The starting design is an antibody Fv that sits against strands and loops of a DUF2190 domain-containing protein from Pseudomonadota. Every structure and binding outcome here is computed, not measured.

Target: MANPGFIKTYDAGAAITPYTIVKFTGTDFQVIPAAAVGDSLAGVTTEIASNSGERVDVVHSGCAYVQAGGTIAAGDPITTNASGQAVKAAPASGANNNCIGRARQSAVSGDVFEVLLDFFTLQG

Starting Fv: VH: QVQLQQSGAELARPGASVKLSCKASGYSFTLSSISWVKQRTGQGLEWIGENNLLSGSLYHNEKFRGKATLTADKSSSTAYVQLSSLTSEDSAVYFCARRELLTHDVYWGQGTLVTVSA VL: DVLMTQTPLSLPVSLGDQASISCRSSQSFLESNGKPGVEWYLQKPGQSPKLLIYKVSNRASGVPDRFSGSGSGTDFTLKISRVEAEDLGVYYCFQRAEEPFTFGGGTKLEIK

The predicted pose of the binder on its target:
Amino acid sequence: MANPGFIKTYDAGAAITPYTIVKFTGTDFQVIPAAAVGDSLAGVTTEIASNSGERVDVVHSGCAYVQAGGTIAAGDPITTNASGQAVKAAPASGANNNCIGRARQSAVSGDVFEVLLDFFTLQG
Amino acid sequence: QVQLQQSGAELARPGASVKLSCKASGYSFTLSSISWVKQRTGQGLEWIGENNLLSGSLYHNEKFRGKATLTADKSSSTAYVQLSSLTSEDSAVYFCARRELLTHDVYWGQGTLVTVSA
Amino acid sequence: DVLMTQTPLSLPVSLGDQASISCRSSQSFLESNGKPGVEWYLQKPGQSPKLLIYKVSNRASGVPDRFSGSGSGTDFTLKISRVEAEDLGVYYCFQRAEEPFTFGGGTKLEIK
């Protein structure tokens, strides 16, 4: 089981599936699924799906489970794909990827796996 | 505990279609993926495809494109495979398998025998 | 498609023997820094398959520790340290790293 540290509740600005990487929308206390490596990543949602306009819990620290959107190795820096799923960050030369942390276990696309949350920007 | 109940045996004529069901009980249906596997009598296992109910992604074996269509009904916790344009090559046992995305546990249904005869 | 080739096709053993089953993929999974989605299943006669090993070397829940998996690249192995009567049946390797996911042809573990 993951050991989350800090969890806060936000307004869901769109439908959000469980274990999804979310971003701040610019509206106070609102998140939606992340979609790009440059997004303002807030954290990862829990096992509970949210509809648009509902409240959603976001894990900000500690360990969290997240949907894999590709092949992950333990220790990989983790960013988002277009659907708020975790992928290995591999920024092009000079580009920045915002990361939510590092994988604690390997995963294949479609799996749920554990990430140690520790937000940073990775430059290629 | 976790159980997958597959629909009963099917006897069909060439050219017909059948829809096989796989009903899950005891756990969250949407935190899993459902695979379908074909096994002809006395032969090995063939992967047909997978429906990831968490992400909504469908994974298909191209060999079965046009032959097998995977769907699911989340409200009844039931996954389906529809086999169309049946031939004798489609006579087999069809299994569903449910993968728990968090624990990696895999549970299999009992299989559904499909017999296609003229 | 990734072809998974199992050897041997039939493996006669005496109870208590060590058994080793090989699975070779037609493509390397080397670009994965983690363990690829290679799995092992046992199917006893008249039964559904049962997962033994996932991600190359992880035992599934309830699987005895006499089963172990290993491998990398293109070569994967299932070992049974001491074969028991309940271990008899057909073993399949399976890859879910590259679509379409594919099974090996099977290895029948049977009494000599």
């Amino acid at each position: 089981m993951a050991n989350p540290g800090f969890i806060k509740t936000y307004d869901a600005g769109a439908a959000i599936t469980p274990y999804t990487i979310v971003k701040f929308t610019g509206t106070d206390f609102q998140v939606i699924p992340a979609a790009a490596v440059g997004d303002s990543l807030a954290g990862v949602t829990t096992e509970i799906a949210s509809n648009s306009g509902e409240r959603v819990d976001v894990v900000h620290s500690g360990c969290a489970y997240v949907q894999a959107g590709g092949t992950i190795a333990a220790g990989d820096p983790i960013t988002t794909n277009a659907s708020g799923q975790a992928v290995k960050a591999a920024p092009a030369s000079g580009a920045n990827n915002n990361c939510i942390g590092r994988a604690r276990q390997s995963a294949v696309s479609g799996d749920v796996f554990e990430v140690l949350l520790d937000f940073f920007t990775l430059q290629g | 505990q976790v159980q997958l109940q597959q629909s009963g045996a099917e006897l069909a004529r060439p050219g017909a279609s059948v829809k096989l069901s796989c009903k899950a009980s005891g756990y969250s249906f949407t935190l899993s993926s459902i695979s379908w596997v074909k096994q002809r009598t006395g032969q090995g296992l063939e992967w047909i495809g997978e429906n990831n109910l968490l992400s909504g992604s469908l994974y298909h074996n191209e060999k079965f494109r046009g032959k097998a269509t995977l769907t699911a009904d989340k409200s009844s916790s039931t996954a389906y495979v529809q086999l169309s344009s049946l031939t004798s090559e489609d006579s087999a046992v069809y299994f569903c398998a449910r993968r728990e995305l968090l624990t990696h546990d895999v549970y299999w249904g009992q299989g559904t025998l499909v017999t296609v005869s003229a | 498609d990734v072809l998974m080739t199992q050897t041997p096709l039939s493996l006669p053993v005496s109870l208590g023997d060590q058994a080793s089953i090989s699975c070779r993929s037609s493509q390397s999974f080397l670009e994965s820094n983690g363990k690829p989605g290679v799995e092992w299943y046992l199917q006893k006669p008249g039964q559904s398959p049962k997962l033994l090993i996932y991600k190359v070397s992880n035992r599934a829940s309830g699987v005895p520790d006499r089963f172990s998996g290993s491998g990398s690249g293109t070569d994967f192995t299932l070992k049974i340290s001491r074969v028991e009567a309940e271990d008899l049946g057909v073993y399949y390797c399976f890859q879910r790293a590259e679509e379409p996911f594919t099974f090996g042809g099977g290895t029948k573990l049977e009494i000599k």

Numbering runs sequentially along each chain. Binder residues are marked VH or VL, and unmarked residues are the target's.

In CDR-H3, VH Leu101 makes a backbone-to-backbone hydrogen bond with Val112, while VH Leu102 rests against Val112 and Tyr65. In CDR-H2, VH Leu54 lies against Pro18 and Gln67, and VH Asn52 hydrogen-bonds to the Gly110 backbone. VL Lys55 bonds to the Ser106 backbone, and VL Arg96 forms a salt bridge with Asp111. This design is the first baseline, and each mutant is built on the best design so far.

VH L54Y + VL R96W is predicted to underperform the baseline by a wide margin. No reliable pose emerges, so the new contacts are unknown. One swap puts a larger ring beside Pro18 and Gln67, and the other removes the charge paired with Asp111. Either could be responsible.

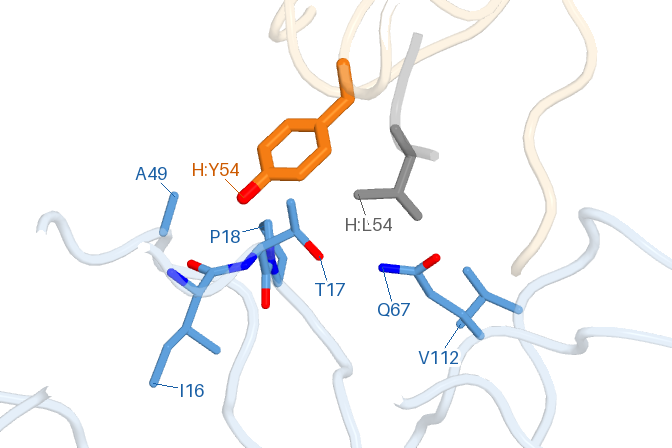
VH L54Y is laid onto the earlier pose near Pro18 and Gln67, with the old side chain gray, the new one orange and target residues blue, as in all close-ups. Each close-up shows one of several predicted models, with close polar atoms joined by dashes; the discussion ignores those that don't recur across predictions.

Carrying VL G34Y + VL K55Q, the Fv is expected to bind about as well as the baseline. In CDR-L1, VL Gly34 only grazes Ala73, whereas tyrosine lies against Thr71 and Ala73. VL Gln55 keeps the Ser106 backbone bond, which evidently needs no positive charge. VH Asn52 also bonds to Gln67 and VH His104 meets Asp111, yet the extra contacts bring no net gain, and the baseline stays.

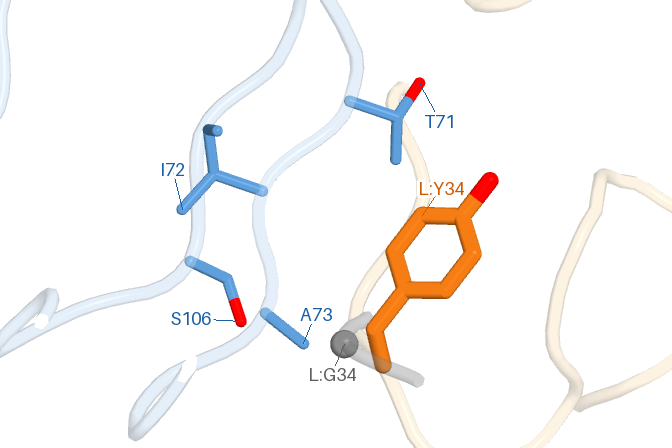
VL G34Y is shown with Thr71, Ile72, Ala73 and Ser106.

In this model, VL N33M + VL R96Y leaves the Fv far worse at binding. VL Asn33 had only brushed Ala73 and Asp76, and the mutant has no dependable pose to inspect. Tyrosine cannot form a salt bridge with Asp111, a plausible cause, though the methionine may contribute.

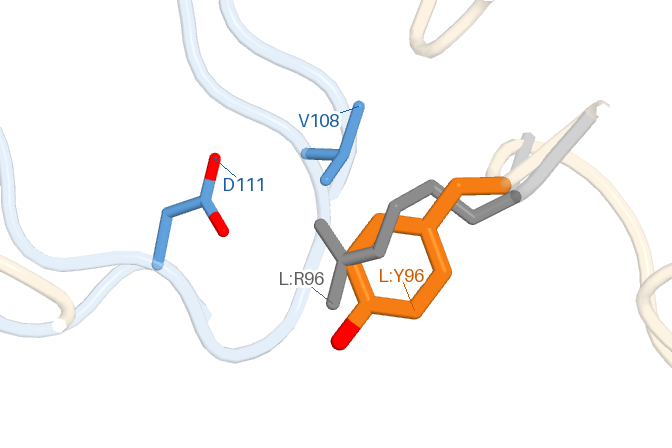
VL R96Y is laid onto the earlier pose beside Val108 and Asp111.

With VH S55Y, the modelled complex weakens sharply. This CDR-H2 serine sits at the edge of contact with Gln67 and Gln85, and with tyrosine the Fv finds no convincing pose. A lightly touching residue may still have little room to grow.

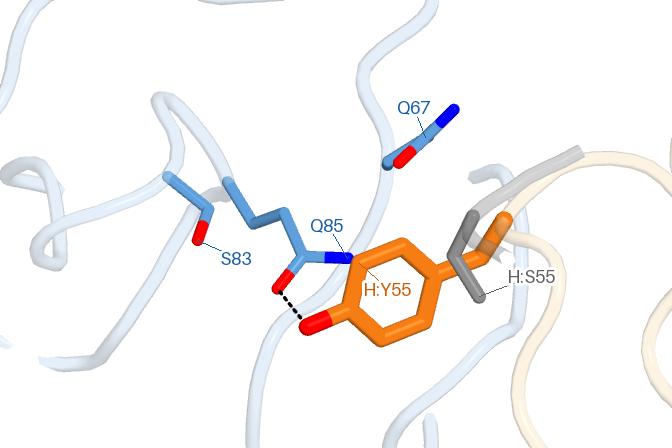
VH S55Y is shown with Gln67, Ser83 and Gln85.

VH N52D + VL G34A roughly matches the baseline in predicted binding. VH Asp52 trades the Gly110 backbone bond for one to Gln67, whose amide can donate to a carboxylate. VL Ala34 only skims Thr71 and Ala73. Elsewhere, VH His104 meets Asp111 and VL Arg96 bonds to the Ser109 backbone. The changes appear to balance, and neither swap is kept.

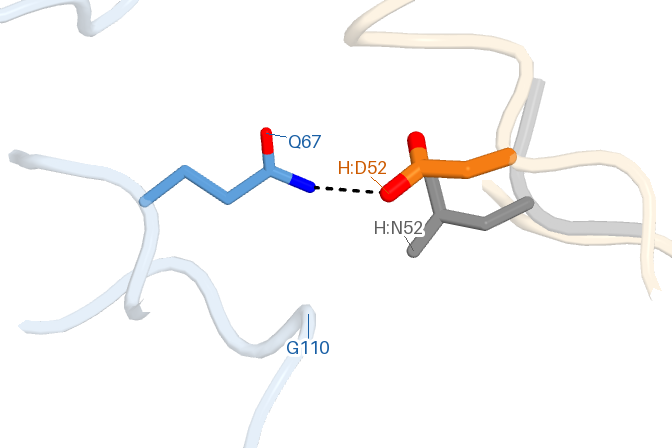
VH N52D is shown with Gln67 and Gly110.

Carrying VH L102R, the Fv is predicted to be a stronger binder than the baseline. Arginine covers Tyr65 and Val112 as leucine did, and VH His104 now leans on Asp111. Arginine's aliphatic stem can stand in for leucine while its polar tip may suit the tyrosine. The histidine contact also arose in mutants without a gain, so it is unlikely to be the whole explanation. This mutant becomes the baseline.

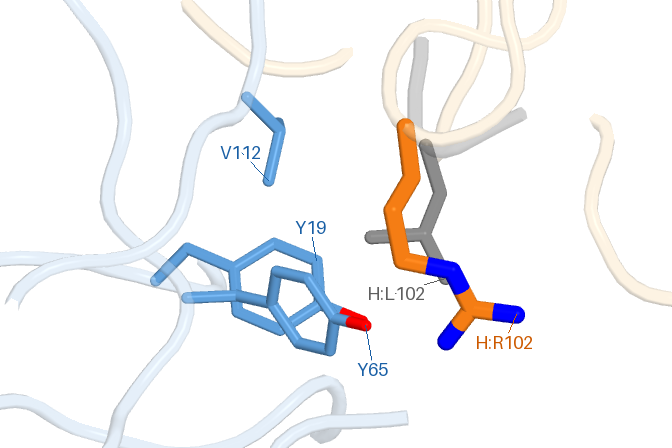
VH L102R is shown with Tyr19, Tyr65 and Val112.

VL P36A + VL F101Q appears to improve binding in the model. VL Pro36 in CDR-L1 had no lasting contact, whereas alanine lightly touches the loop at Ser106, Ala107 and Val108. VL position 101 in CDR-L3 has no consistent contact before or after, and VH Asn52 gains a bond to Gln67. Removing proline may let CDR-L1 settle differently, but neither swap can be credited alone. Both join the baseline.

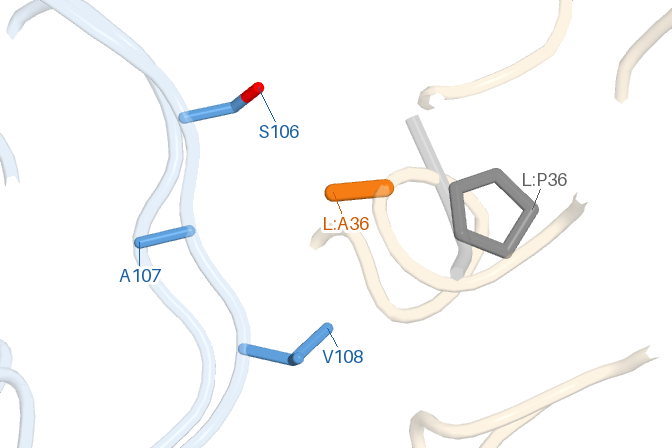
VL P36A is shown with Ser106, Ala107 and Val108.

With VL N33R + VL V38L, the predicted complex holds about as before. VL Asn33 by now bonds to the Ile72 backbone and rests on Ala73. Arginine instead lies on Thr71 and forms a salt bridge with Asp76, but comes close to the like charge of Lys88. VL position 38 stays off the target. VL Ala36 sits more snugly on Ser106 and Ala107, while the baseline's VH Arg102 bond to Tyr65 and VL Glu31 packing on Thr71 disappear. Gains and losses seem to cancel, and the baseline stays.

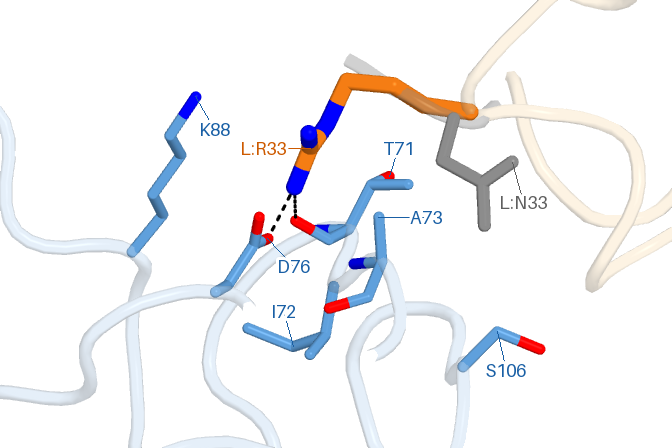
VL N33R is shown with Thr71, Ala73, Asp76, Lys88 and their neighbors.

VH Y59N + VL R96I is predicted to underperform the baseline. VH position 59 loses a faint touch on Ser109. VL Ile96 rests on Val108, as the arginine now does, but cannot pair with Asp111. Also lost are the contacts of VH Asn52 with Gln67, VH His104 with Asp111 and VL Glu31 with Thr71. The missing salt bridge is the likeliest cause, though it is not isolated here.

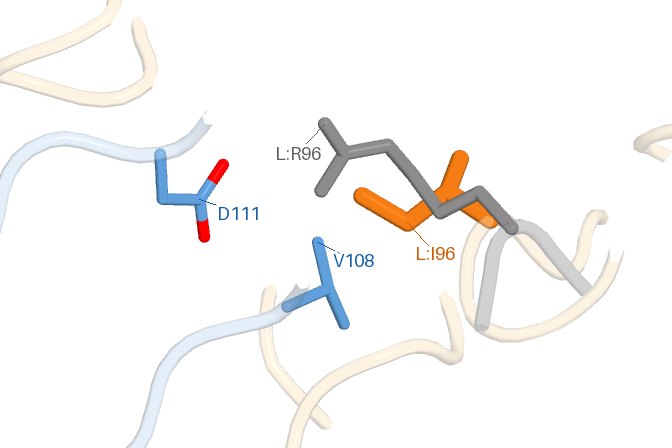
VL R96I is shown with Val108 and Asp111.

Carrying VL E31L + VL R96L, the Fv is expected to be a much weaker binder. In CDR-L1, VL Glu31 can hydrogen-bond to both the backbone and side chain of Thr71, whereas leucine merely brushes Thr71 and Ala73. VL Leu96 keeps Val108 but forfeits the salt bridge, and VH His104 leaves Asp111. Nonpolar side chains replace polar partners at two sites, and both may cost something.

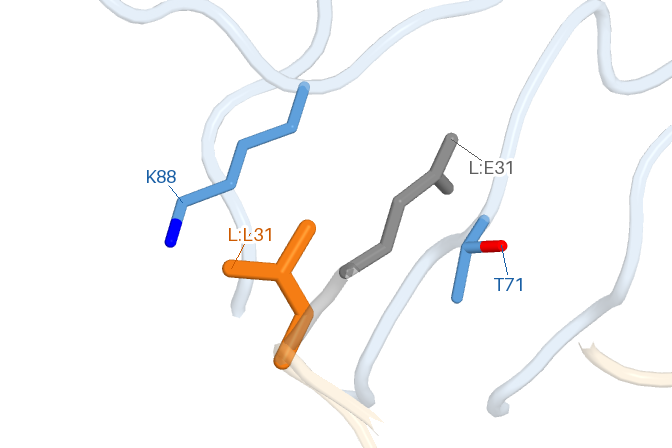
VL E31L is shown with Thr71 and Lys88, with the old binder laid onto the new pose.

In this model, VL R96V alone makes binding far worse. Short, uncharged valine loses Asp111 and hardly reaches Val108. VL Glu31 and VL Asn33 also slip from Thr71 and Ala73. This single swap isolates the arginine's importance: its charge and reach probably help seat the light chain.

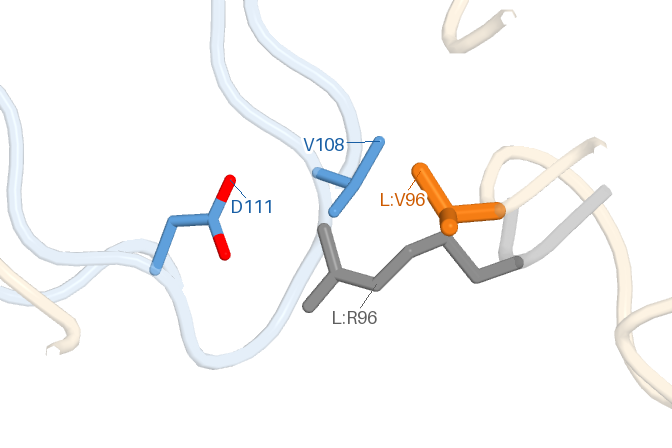
VL R96V is shown with Val108 and Asp111.

With VH S57N + VH Y59L, the modelled complex strengthens. In CDR-H2, VH Asn57 just reaches Gln85, where serine made no regular contact. VH Leu59 gives up the slight touch on Ser109, and VH Asn52 loses its bond to Gln67. These contacts do not explain the gain. Both swaps enter the baseline.

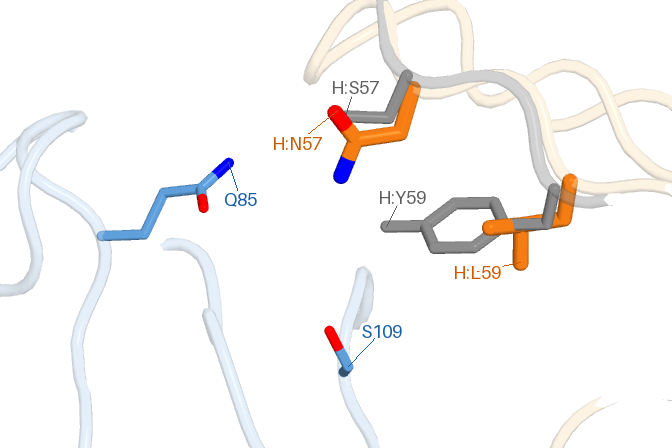
VH S57N + VH Y59L is shown with Gln85 and Ser109.

VH S55W falls far below the baseline in predicted binding. Where serine grazed Gln67 and Gln85, tryptophan presses against Gly69, Gln85 and Gly110. Taken with the tyrosine mutant, this suggests that a large ring fits poorly here, even when it adds contact.

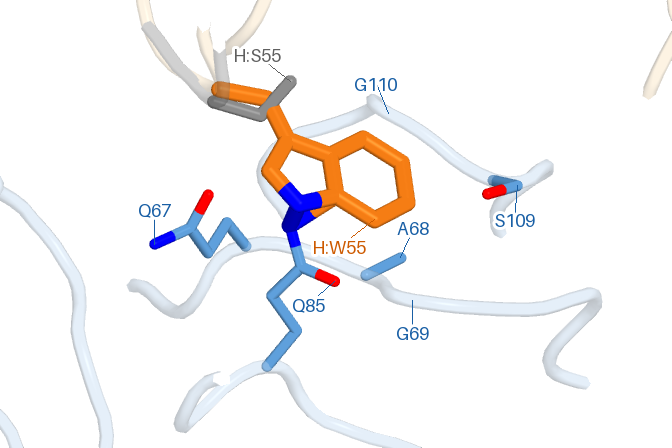
VH S55W is shown with Gln67, Gly69, Gln85, Gly110 and their neighbors.

Carrying VH L31I + VH N52R, the Fv is predicted to bind more weakly than the baseline. In CDR-H1, VH position 31 shifts from Pro18 to Tyr19. VH Arg52 gives up the Gly110 backbone bond, lies across Ser109 and Gly110, and bonds to the backbone and side chain of Ser109. VL Glu31 gains bonds to Thr71, but VH His104 leaves Asp111. The long arginine may disturb the fit, though the isoleucine could equally matter. Neither is kept.

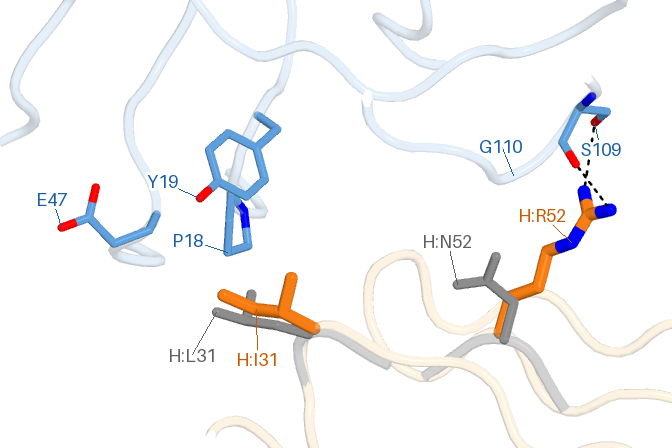
VH L31I + VH N52R is shown with Pro18, Tyr19, Glu47, Ser109 and Gly110.

The best design carries VH S57N + VH Y59L + VH L102R + VL P36A + VL F101Q. It is predicted to bind far better than the start, with a confidently modelled interface.

Final Fv: VH: QVQLQQSGAELARPGASVKLSCKASGYSFTLSSISWVKQRTGQGLEWIGENNLLSGNLLHNEKFRGKATLTADKSSSTAYVQLSSLTSEDSAVYFCARRELRTHDVYWGQGTLVTVSA VL: DVLMTQTPLSLPVSLGDQASISCRSSQSFLESNGKAGVEWYLQKPGQSPKLLIYKVSNRASGVPDRFSGSGSGTDFTLKISRVEAEDLGVYYCFQRAEEPQTFGGGTKLEIK

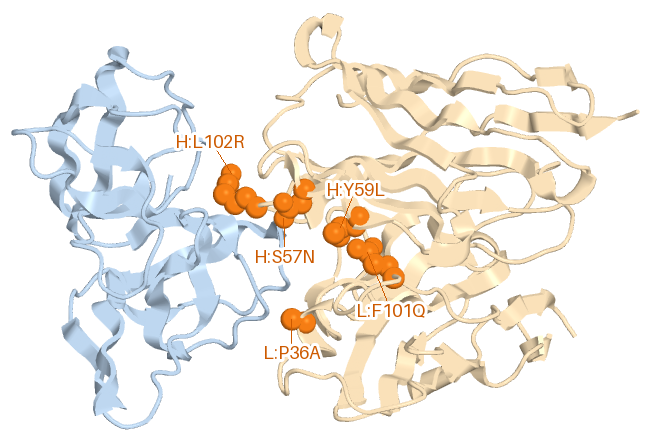
The whole final complex shows the target in pale blue, the binder in pale orange and side chains that differ from the start as orange spheres.

The predictions favor a binder built around the target's stretch from Ser106 to Val112. The clearest preference is for arginine at VL 96, pairing with Asp111 and resting on Val108. Arginine also suits VH 102, covering Val112 and hydrogen-bonding to Tyr65, alongside the VH Leu101 backbone bond to Val112 and VH His104 on Asp111.

Around this core, the best model keeps leucines at VH 31 and VH 54 against Pro18, a short polar residue at VH 52, and a hydrogen-bond donor at VL 55 for the Ser106 backbone. Polar VL Glu31 and VL Asn33 meet the loop from Thr71 to Ala73. The paired swaps at VL 36 and 101 and at VH 57 and 59 help in the predictions, though their individual roles are unresolved.

The predictions argue against uncharged replacements at VL 96, large aromatics at VH 55, and assuming that more contacts mean tighter binding.